Biochemist: The target is a blue (type 1) copper domain-containing protein from Alphaproteobacteria: MFLDRRTVTAMLVGLGFSGRAAWAQGKTVDVSMAQSPKMRFVPETVTVKAGDTVKWTNPHNISHTVTFDPSKAATAANAALPAGVEPFDSGAVEEEGTFSHTFTVKGTYKYVCAYHEAMGMVGTVIVT

The starting design is a 91-residue minibinder: EFDIEEFRNRQIQELIARLSEARSEEELKEAFVEFHEDFMEEFNRELKEEMRRNPDRRLKRRLKRRQRDMLLEFQKIYREFKEAIRRAARQ

Structure prediction before any mutation:
Amino acid sequence: MFLDRRTVTAMLVGLGFSGRAAWAQGKTVDVSMAQSPKMRFVPETVTVKAGDTVKWTNPHNISHTVTFDPSKAATAANAALPAGVEPFDSGAVEEEGTFSHTFTVKGTYKYVCAYHEAMGMVGTVIVT
Amino acid sequence: EFDIEEFRNRQIQELIARLSEARSEEELKEAFVEFHEDFMEEFNRELKEEMRRNPDRRLKRRLKRRQRDMLLEFQKIYREFKEAIRRAARQ
Repeated sequence: MFLDRRTVTAMLVGLGFSGRAAWAQGKTVDVSMAQSPKMRFVPETVTVKAGDTVKWTNPHNISHTVTFDPSKAATAANAALPAGVEPFDSGAVEEEGTFSHTFTVKGTYKYVCAYHEAMGMVGTVIVT
Repeated sequence: EFDIEEFRNRQIQELIARLSEARSEEELKEAFVEFHEDFMEEFNRELKEEMRRNPDRRLKRRLKRRQRDMLLEFQKIYREFKEAIRRAARQ
């Protein structure tokens, strides 16, 4: 006895589950740490759903961070977190390094590169 | 030989000199961006020369860690100047 994908989907819809939502898992959204024309996060702002992961990649030979910690930011408002969310920080992300974080609490998260905040290297993750 | 502590001291003095001339947050940011570009070029030149003289990977890692320490110091100095400009604007 085997069940194909259409049959399983029909059974879940009958129980009140819609197809893709019943089998959905979080997606990964990529952010690059760009050097040219200036050091920045690309995209600077991303919007994700709760359960999604953001993956930062540093392709350059300049160290960066992904710092969601107001106490480590030169301007605390650049690293603001939703209420109840604990600060977190990637540490140094070297060339070819990555940092990933799965966002579960809805809200607006702002972060900085702790080395390059003054140069405008800041970002935003909107979790819906 | 690359004397990284003397290099750091010169870079901090240069940063302070440039930031002291800024009269607005916009000028402060512009001065910091230009300083950072010069710093990276100078550090990379010194590192390349030192690795030519002494191709030791432990030394390279130590120098890169000191670079990261300097970058954090520069951010702290920038923050102090930015706050000083903001205080002056409130008077």

Where do they meet?

Structural biologist: Every structure here, and every gain or loss in binding, is a computed estimate rather than a measurement. The binder lays two helices across the target's loops. Helix 2 covers target Met39, Ile62, His116, Ala118 and Met119. Helix 3 runs from target Ser63 and Glu94, past Tyr115, to Ala74 and Thr75. Each mutant is compared with the template, the best design so far.

Biochemist: What do F32Y, L72I, Q75T and R79K do to the starting design?

Structural biologist: They are predicted to impair binding severely. Binder Leu72 and Gln75 rest against target Tyr115, and Gln75 hydrogen-bonds to the backbone of target Ala118. Threonine may be too short for that bond, but the mutant has no reliable placement to check.

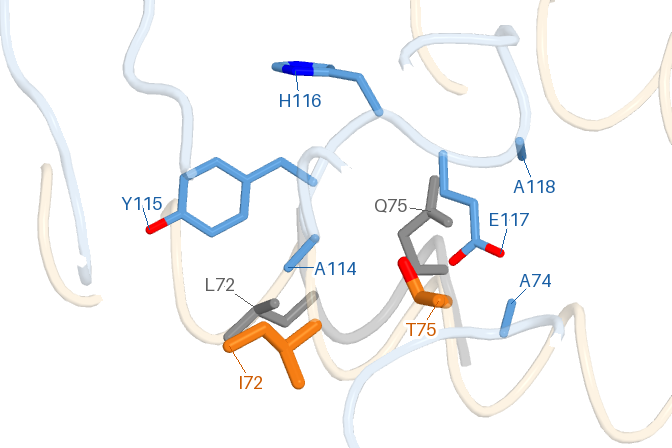
Q75T and L72I near target Ala114, Tyr115 and Ala118, with old side chains gray, new ones orange and target residues blue. Each close-up shows one of several predicted models, with close polar atoms joined by dashes; the discussion ignores those that don't recur across predictions.

Biochemist: What about K29E with Q75R?

Structural biologist: That pair is predicted to be very harmful. In the template, binder Lys29 touches target Met119 and binder Gln75 meets target Tyr115. No clear complex emerges; a long, charged arginine may suit this largely nonpolar patch poorly, though the charge reversal could also matter.

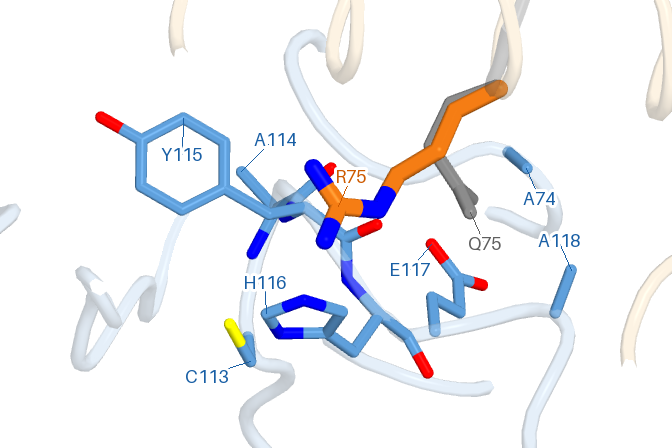
Q75R, overlaid on the template's pose, near target Tyr115 and Ala118.

Biochemist: And H36M, L71I and Q75M?

Structural biologist: These are predicted to impair binding greatly, leaving the binder's position uncertain. Binder His36 sits among target Met39, His116 and Met119 and hydrogen-bonds to His116. Methionine lacks its ring and polar nitrogens, a plausible cost, but both other substitutions alter side chains facing target Tyr115.

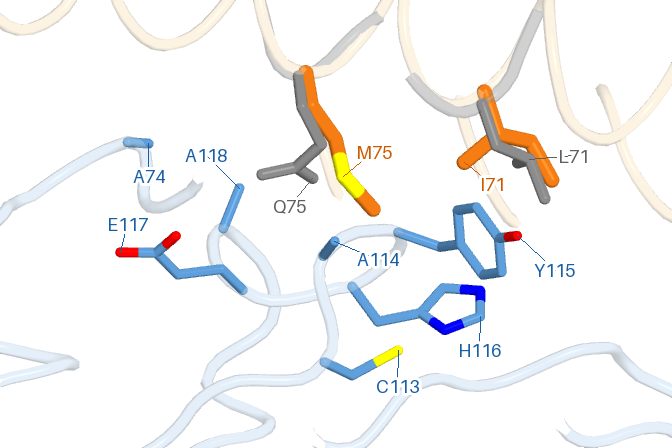
Q75M and L71I, overlaid on the template's pose, near target Tyr115 and Ala118.

Biochemist: How do E1Q, F32Y, Q75F and R79K fare?

Structural biologist: They are predicted to be highly harmful, and the new contacts are unclear. Binder Glu1 has no lasting target contact, while binder Phe32 lies against target Ala118 and Met119. An added hydroxyl there, or a rigid ring at binder position 75, may not fit.

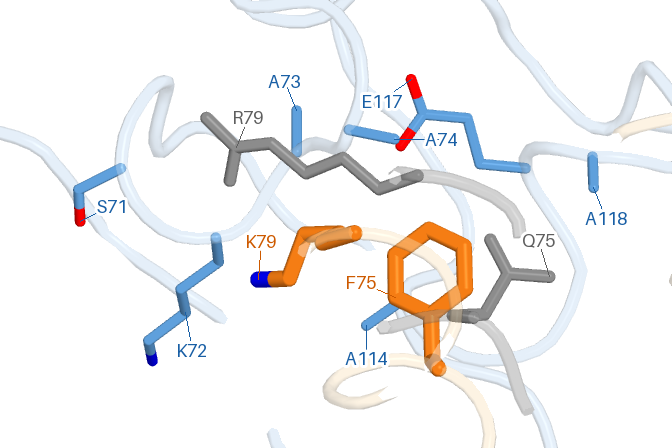
Q75F and R79K near target Ala74, Ala114 and Ala118.

Biochemist: What happens with R68Q, L72I, Q75F and R79Q?

Structural biologist: Binding is predicted to be badly impaired, with no dependable arrangement. Binder Arg68 lies along target Ser63, Ala92 and Tyr115 and forms a salt bridge with target Glu94. Glutamine removes that charge, but reshaping binder positions 72 and 75 could equally explain the loss.

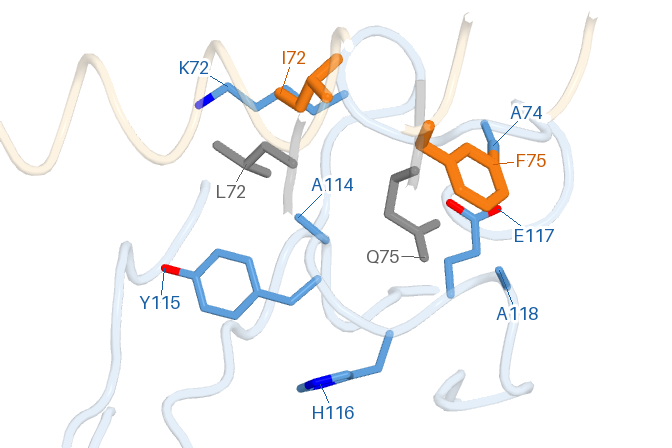
Q75F and L72I near target Ala114, Tyr115 and Ala118.

Biochemist: And F32N, L72F and R79Q?

Structural biologist: This set is predicted to be very harmful. Asparagine gives up the ring covering target Ala118 and Met119, and phenylalanine may crowd the spot where binder Leu72 meets target Ala114 and Tyr115. Without a trustworthy complex, both explanations are inferences.

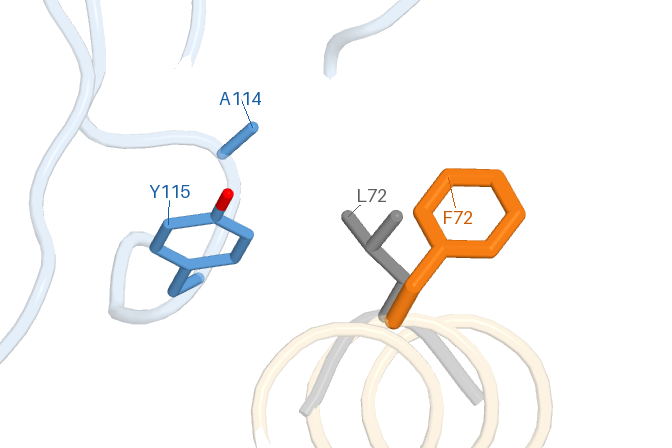
L72F, superimposed on the template's pose, beside target Ala114 and Tyr115.

Biochemist: What of M40S, R68V, L72T and Y78W?

Structural biologist: They are predicted to impair binding sharply, and the binder finds no definite position. The side chains touching target Ile62 and Tyr115 shrink, while binder Tyr78, against target Ala118, grows. That could leave gaps in one area and crowding in another.

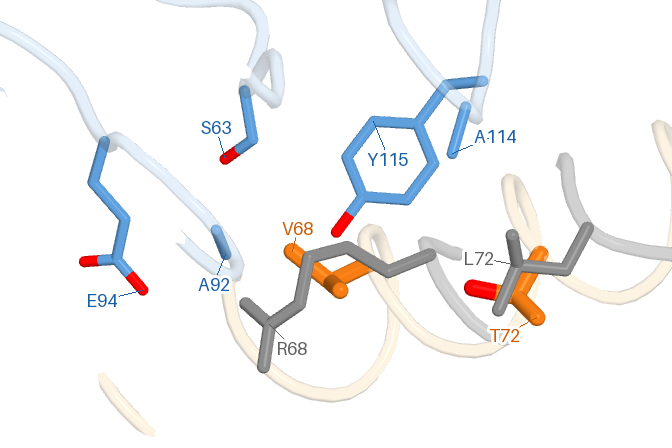
R68V and L72T near target Ser63, Glu94 and Tyr115.

Biochemist: What about H36Y, Q75M and R79K?

Structural biologist: Together they are predicted to improve binding greatly, and this mutant becomes the template. Binder Tyr36 keeps histidine's contacts with target Met39, His116 and Met119, including the hydrogen bond to His116. Binder Met75 stays on target Tyr115 and trades the backbone hydrogen bond for packing against target Ala118. Binder Lys79 still touches target Ala74 and adds a hydrogen bond to the backbone of target Ala73.

Elsewhere, binder Tyr78 gains target Ala74, while binder Lys29 and Met40 lose their contacts. Flexible, nonpolar methionine plausibly suits a surface made of a ring and a methyl group. Yet Q75M also appears in the harmful set with H36M and L71I, so context matters and no single substitution earns the credit.

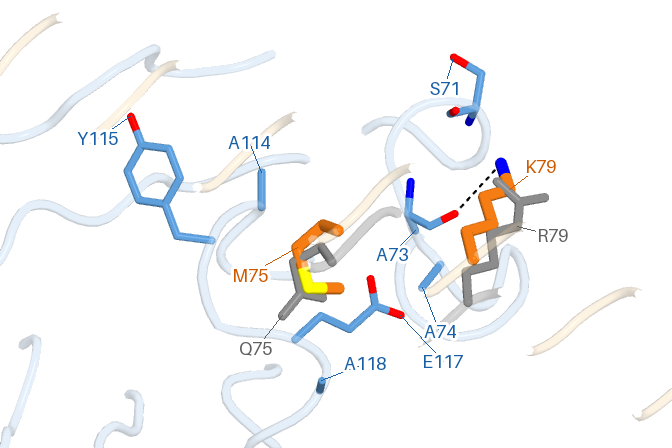
Q75M and R79K near target Ala73, Ala74, Tyr115 and Ala118.

Biochemist: On that template, what do F32W and Y36E do?

Structural biologist: They are predicted to be severely harmful, with no convincing bound structure. Binder Phe32 and Tyr36 both touch target Met119. Tryptophan may be too bulky, and glutamate would put a charge beside two target methionines where a ring had been.

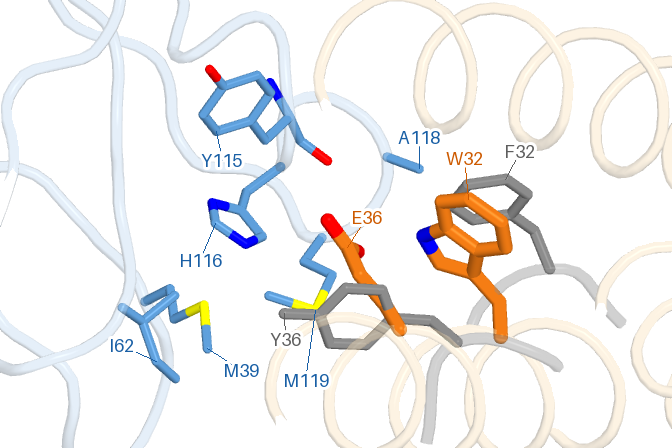
Y36E and F32W near target Met39, His116 and Met119.

Biochemist: And M75Y with K79G?

Structural biologist: The pair is predicted to impair binding heavily. The new geometry is unresolved, but tyrosine may not fit methionine's place against target Tyr115 and Ala118. Glycine removes the side chain reaching target Ala73 and tends to destabilize helices.

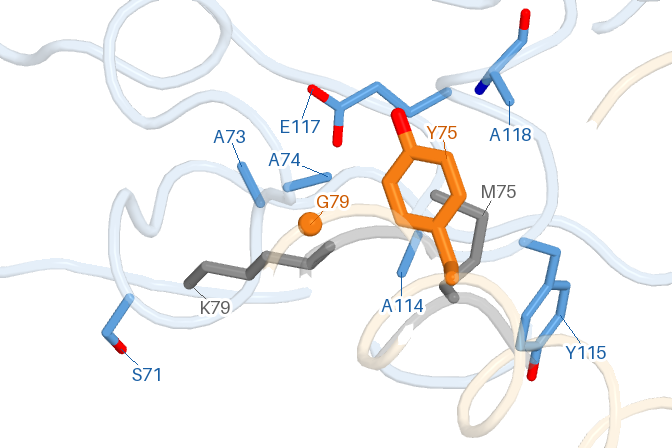
M75Y and K79G near target Ala73, Tyr115 and Ala118.

Biochemist: How about F32W with L72R?

Structural biologist: This mutant is predicted to be very harmful to binding and cannot be placed reliably. Tryptophan may again crowd target Ala118 and Met119, while arginine brings charge to binder Leu72's nonpolar contact with target Ala114 and Tyr115.

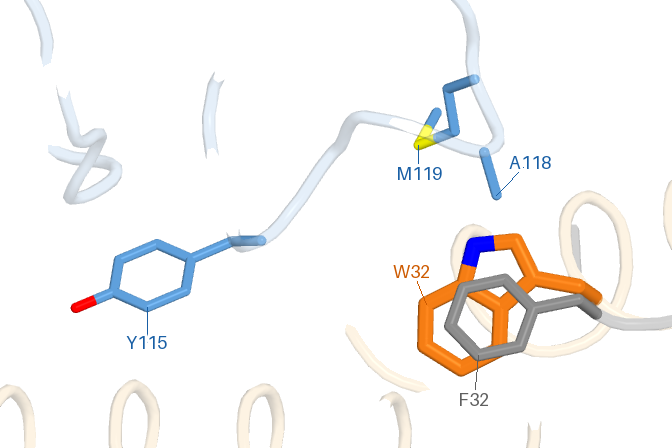
F32W near target Tyr115, Ala118 and Met119.

Biochemist: What follows from Y36V, K64Y and K79L?

Structural biologist: They are predicted to impair binding greatly, with no settled complex. Binder Lys64 only grazes target Asn61, so the other substitutions seem likelier causes. Valine and leucine side chains cannot supply the hydrogen bonds to target His116 and Ala73.

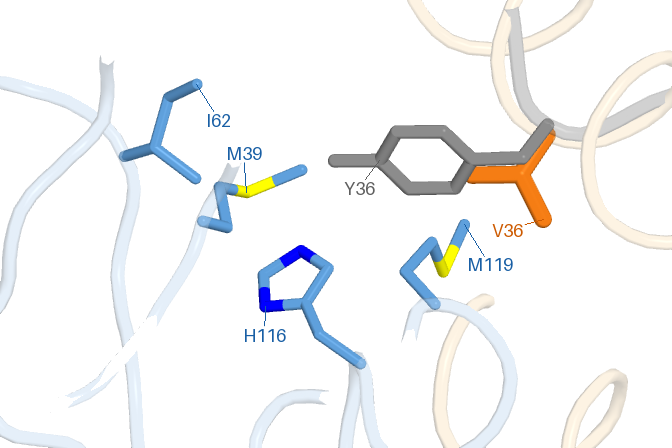
Y36V, overlaid on the template's pose, near target Met39, His116 and Met119.

Biochemist: And V33I, L71F, K79G and R86Y?

Structural biologist: These are predicted to be highly harmful. Binder Val33 and Arg86 merely brush target Met119 and Thr75, respectively. Losing lysine's bond to target Ala73, or pressing phenylalanine against target Tyr115, may matter more, though the mutant's contacts remain unknown.

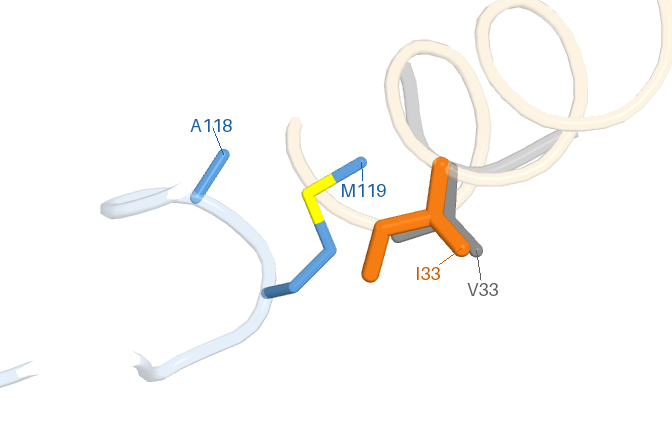
V33I, superimposed on the template's pose, beside target Ala118 and Met119.

Biochemist: What do R68W and R86H do?

Structural biologist: They are predicted to impair binding severely. Binder Trp68 contacts target Ile62, Ser63, Tyr115 and His116 and hydrogen-bonds to Ser63, but arginine's salt bridge is gone. Binder His86 loses the faint contact with target Thr75. Meanwhile binder Phe32 comes off target Met119, and binder Leu71 and Met75 come off target Tyr115. The large ring may gain its contacts at the expense of the surrounding packing.

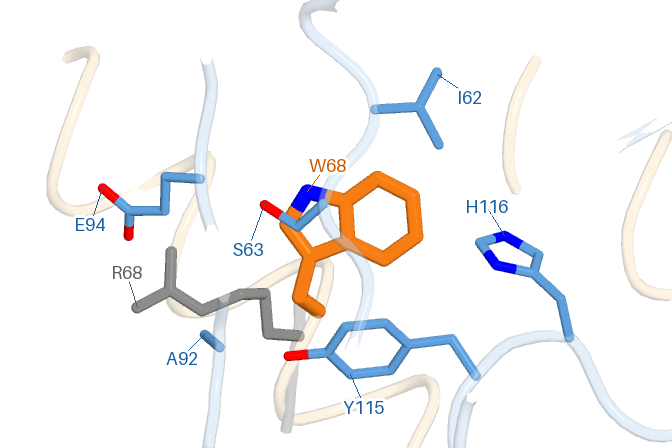
R68W near target Ile62, Ser63, Glu94, Tyr115 and His116.

Biochemist: What about R68I, L72Y and K79E?

Structural biologist: The combination is predicted to be very harmful, with no credible placement. Branched isoleucine and bulky tyrosine may disturb the fit of binder positions 68 and 72 around target Tyr115. Glutamate also cannot replace lysine as a hydrogen-bond donor to target Ala73.

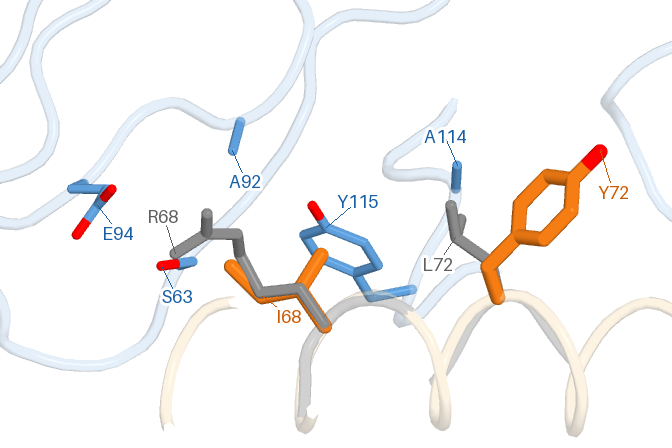
R68I and L72Y, overlaid on the template's pose, near target Glu94, Ala114 and Tyr115.

Biochemist: And E37Y with Q67L?

Structural biologist: That pair is predicted to be helpful, and both substitutions join the template. Neither original residue has a persistent target contact. Binder Tyr37 now rests on target Met119, while binder Leu67 stays off the interface. Aromatic rings pair well with methionine, so a wider nonpolar contact is a plausible reason, although leucine might contribute by favoring the helix.

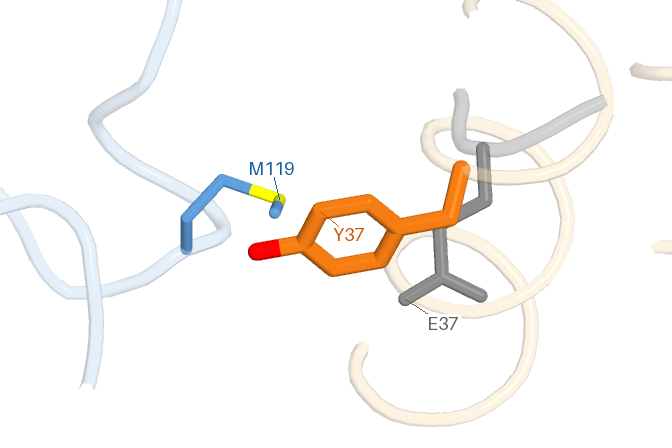
E37Y beside target Met119.

Biochemist: How do V33T, K48A, R68E and K82L fare?

Structural biologist: They are predicted to improve binding, and all four carry forward. Binder Thr33 touches target Met119 as valine did, and binder position 48 remains out of contact. Binder Leu82 exchanges lysine's hydrogen bond to target Thr75 for packing against target Ala74, and binder Arg86 now bonds to that threonine.

Binder Glu68 keeps contact with target Ser63 and Tyr115 and gains a hydrogen bond to Ser63. However, it loses target Ala92 and replaces the salt bridge with a like charge near target Glu94. The bridge thus appears dispensable here, though the other substitutions may be offsetting a cost.

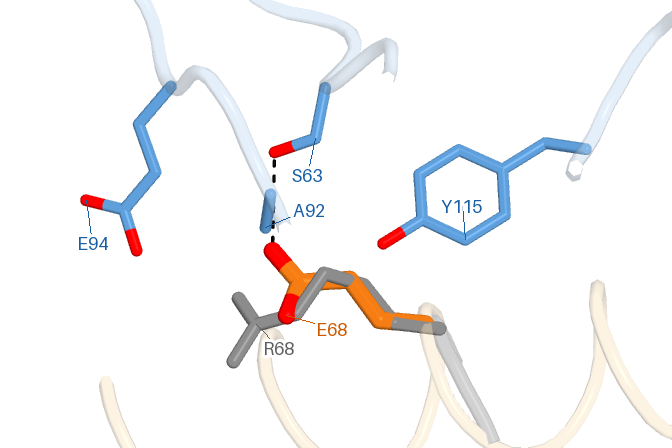
R68E near target Ser63, Ala92, Glu94 and Tyr115.

Biochemist: What happens with E68V, L71R, K79F and L82I?

Structural biologist: They are predicted to impair binding badly, leaving no well-defined complex. Valine and phenylalanine cannot keep the side-chain hydrogen bonds to target Ser63 and Ala73. Arginine adds charge at binder Leu71's contact with target Tyr115, and isoleucine reshapes the side chain against target Ala74. Any of these could contribute.

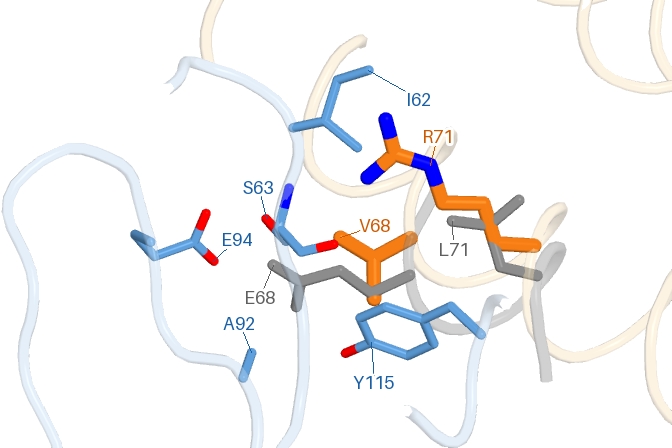
E68V and L71R near target Ser63, Glu94 and Tyr115.

Biochemist: Which design is best overall?

Structural biologist: The one carrying V33T, H36Y, E37Y, K48A, Q67L, R68E, Q75M, R79K and K82L, which together are predicted to improve binding greatly over the start, with a confidently modelled interface: EFDIEEFRNRQIQELIARLSEARSEEELKEAFTEFYYDFMEEFNRELAEEMRRNPDRRLKRRLKRRLEDMLLEFMKIYKEFLEAIRRAARQ

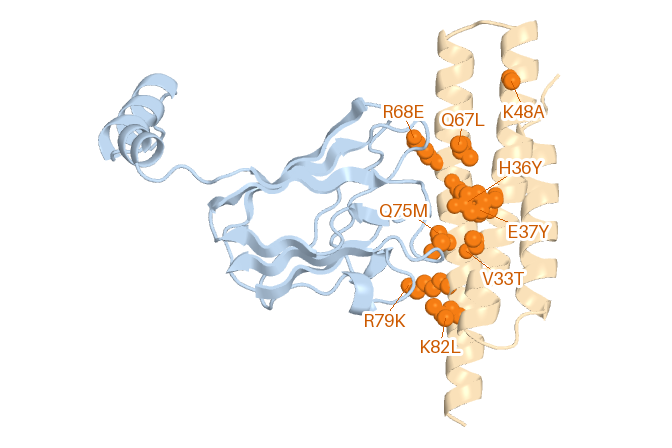
The whole final complex, with the target pale blue, the binder pale orange and side chains that differ from the start as orange spheres.

Biochemist: So what does this target want from a binder?

Structural biologist: The predictions favor close nonpolar packing around target Met119 and Tyr115, supported by hydrogen bonds. On binder helix 2, that means Phe32 and Tyr37 against target Met119, and a ring at position 36, such as tyrosine, that can bond to target His116. On helix 3, it means Leu71, Leu72 and a flexible Met75 around target Tyr115, with binder Tyr78 and Leu82 covering target Ala74. The favored polar links run from binder Glu68, Lys79 and Arg86 to target Ser63, the Ala73 backbone and Thr75, respectively; arginine also serves at binder position 68.

Because the substitutions come in groups, individual preferences remain inferences. Still, the predictions argue against replacing binder Phe32, Leu71 or Leu72, removing the ring at 36, putting a hydrophobic residue at 68 or an aromatic one at 75, and giving up the long, positively charged side chain at 79.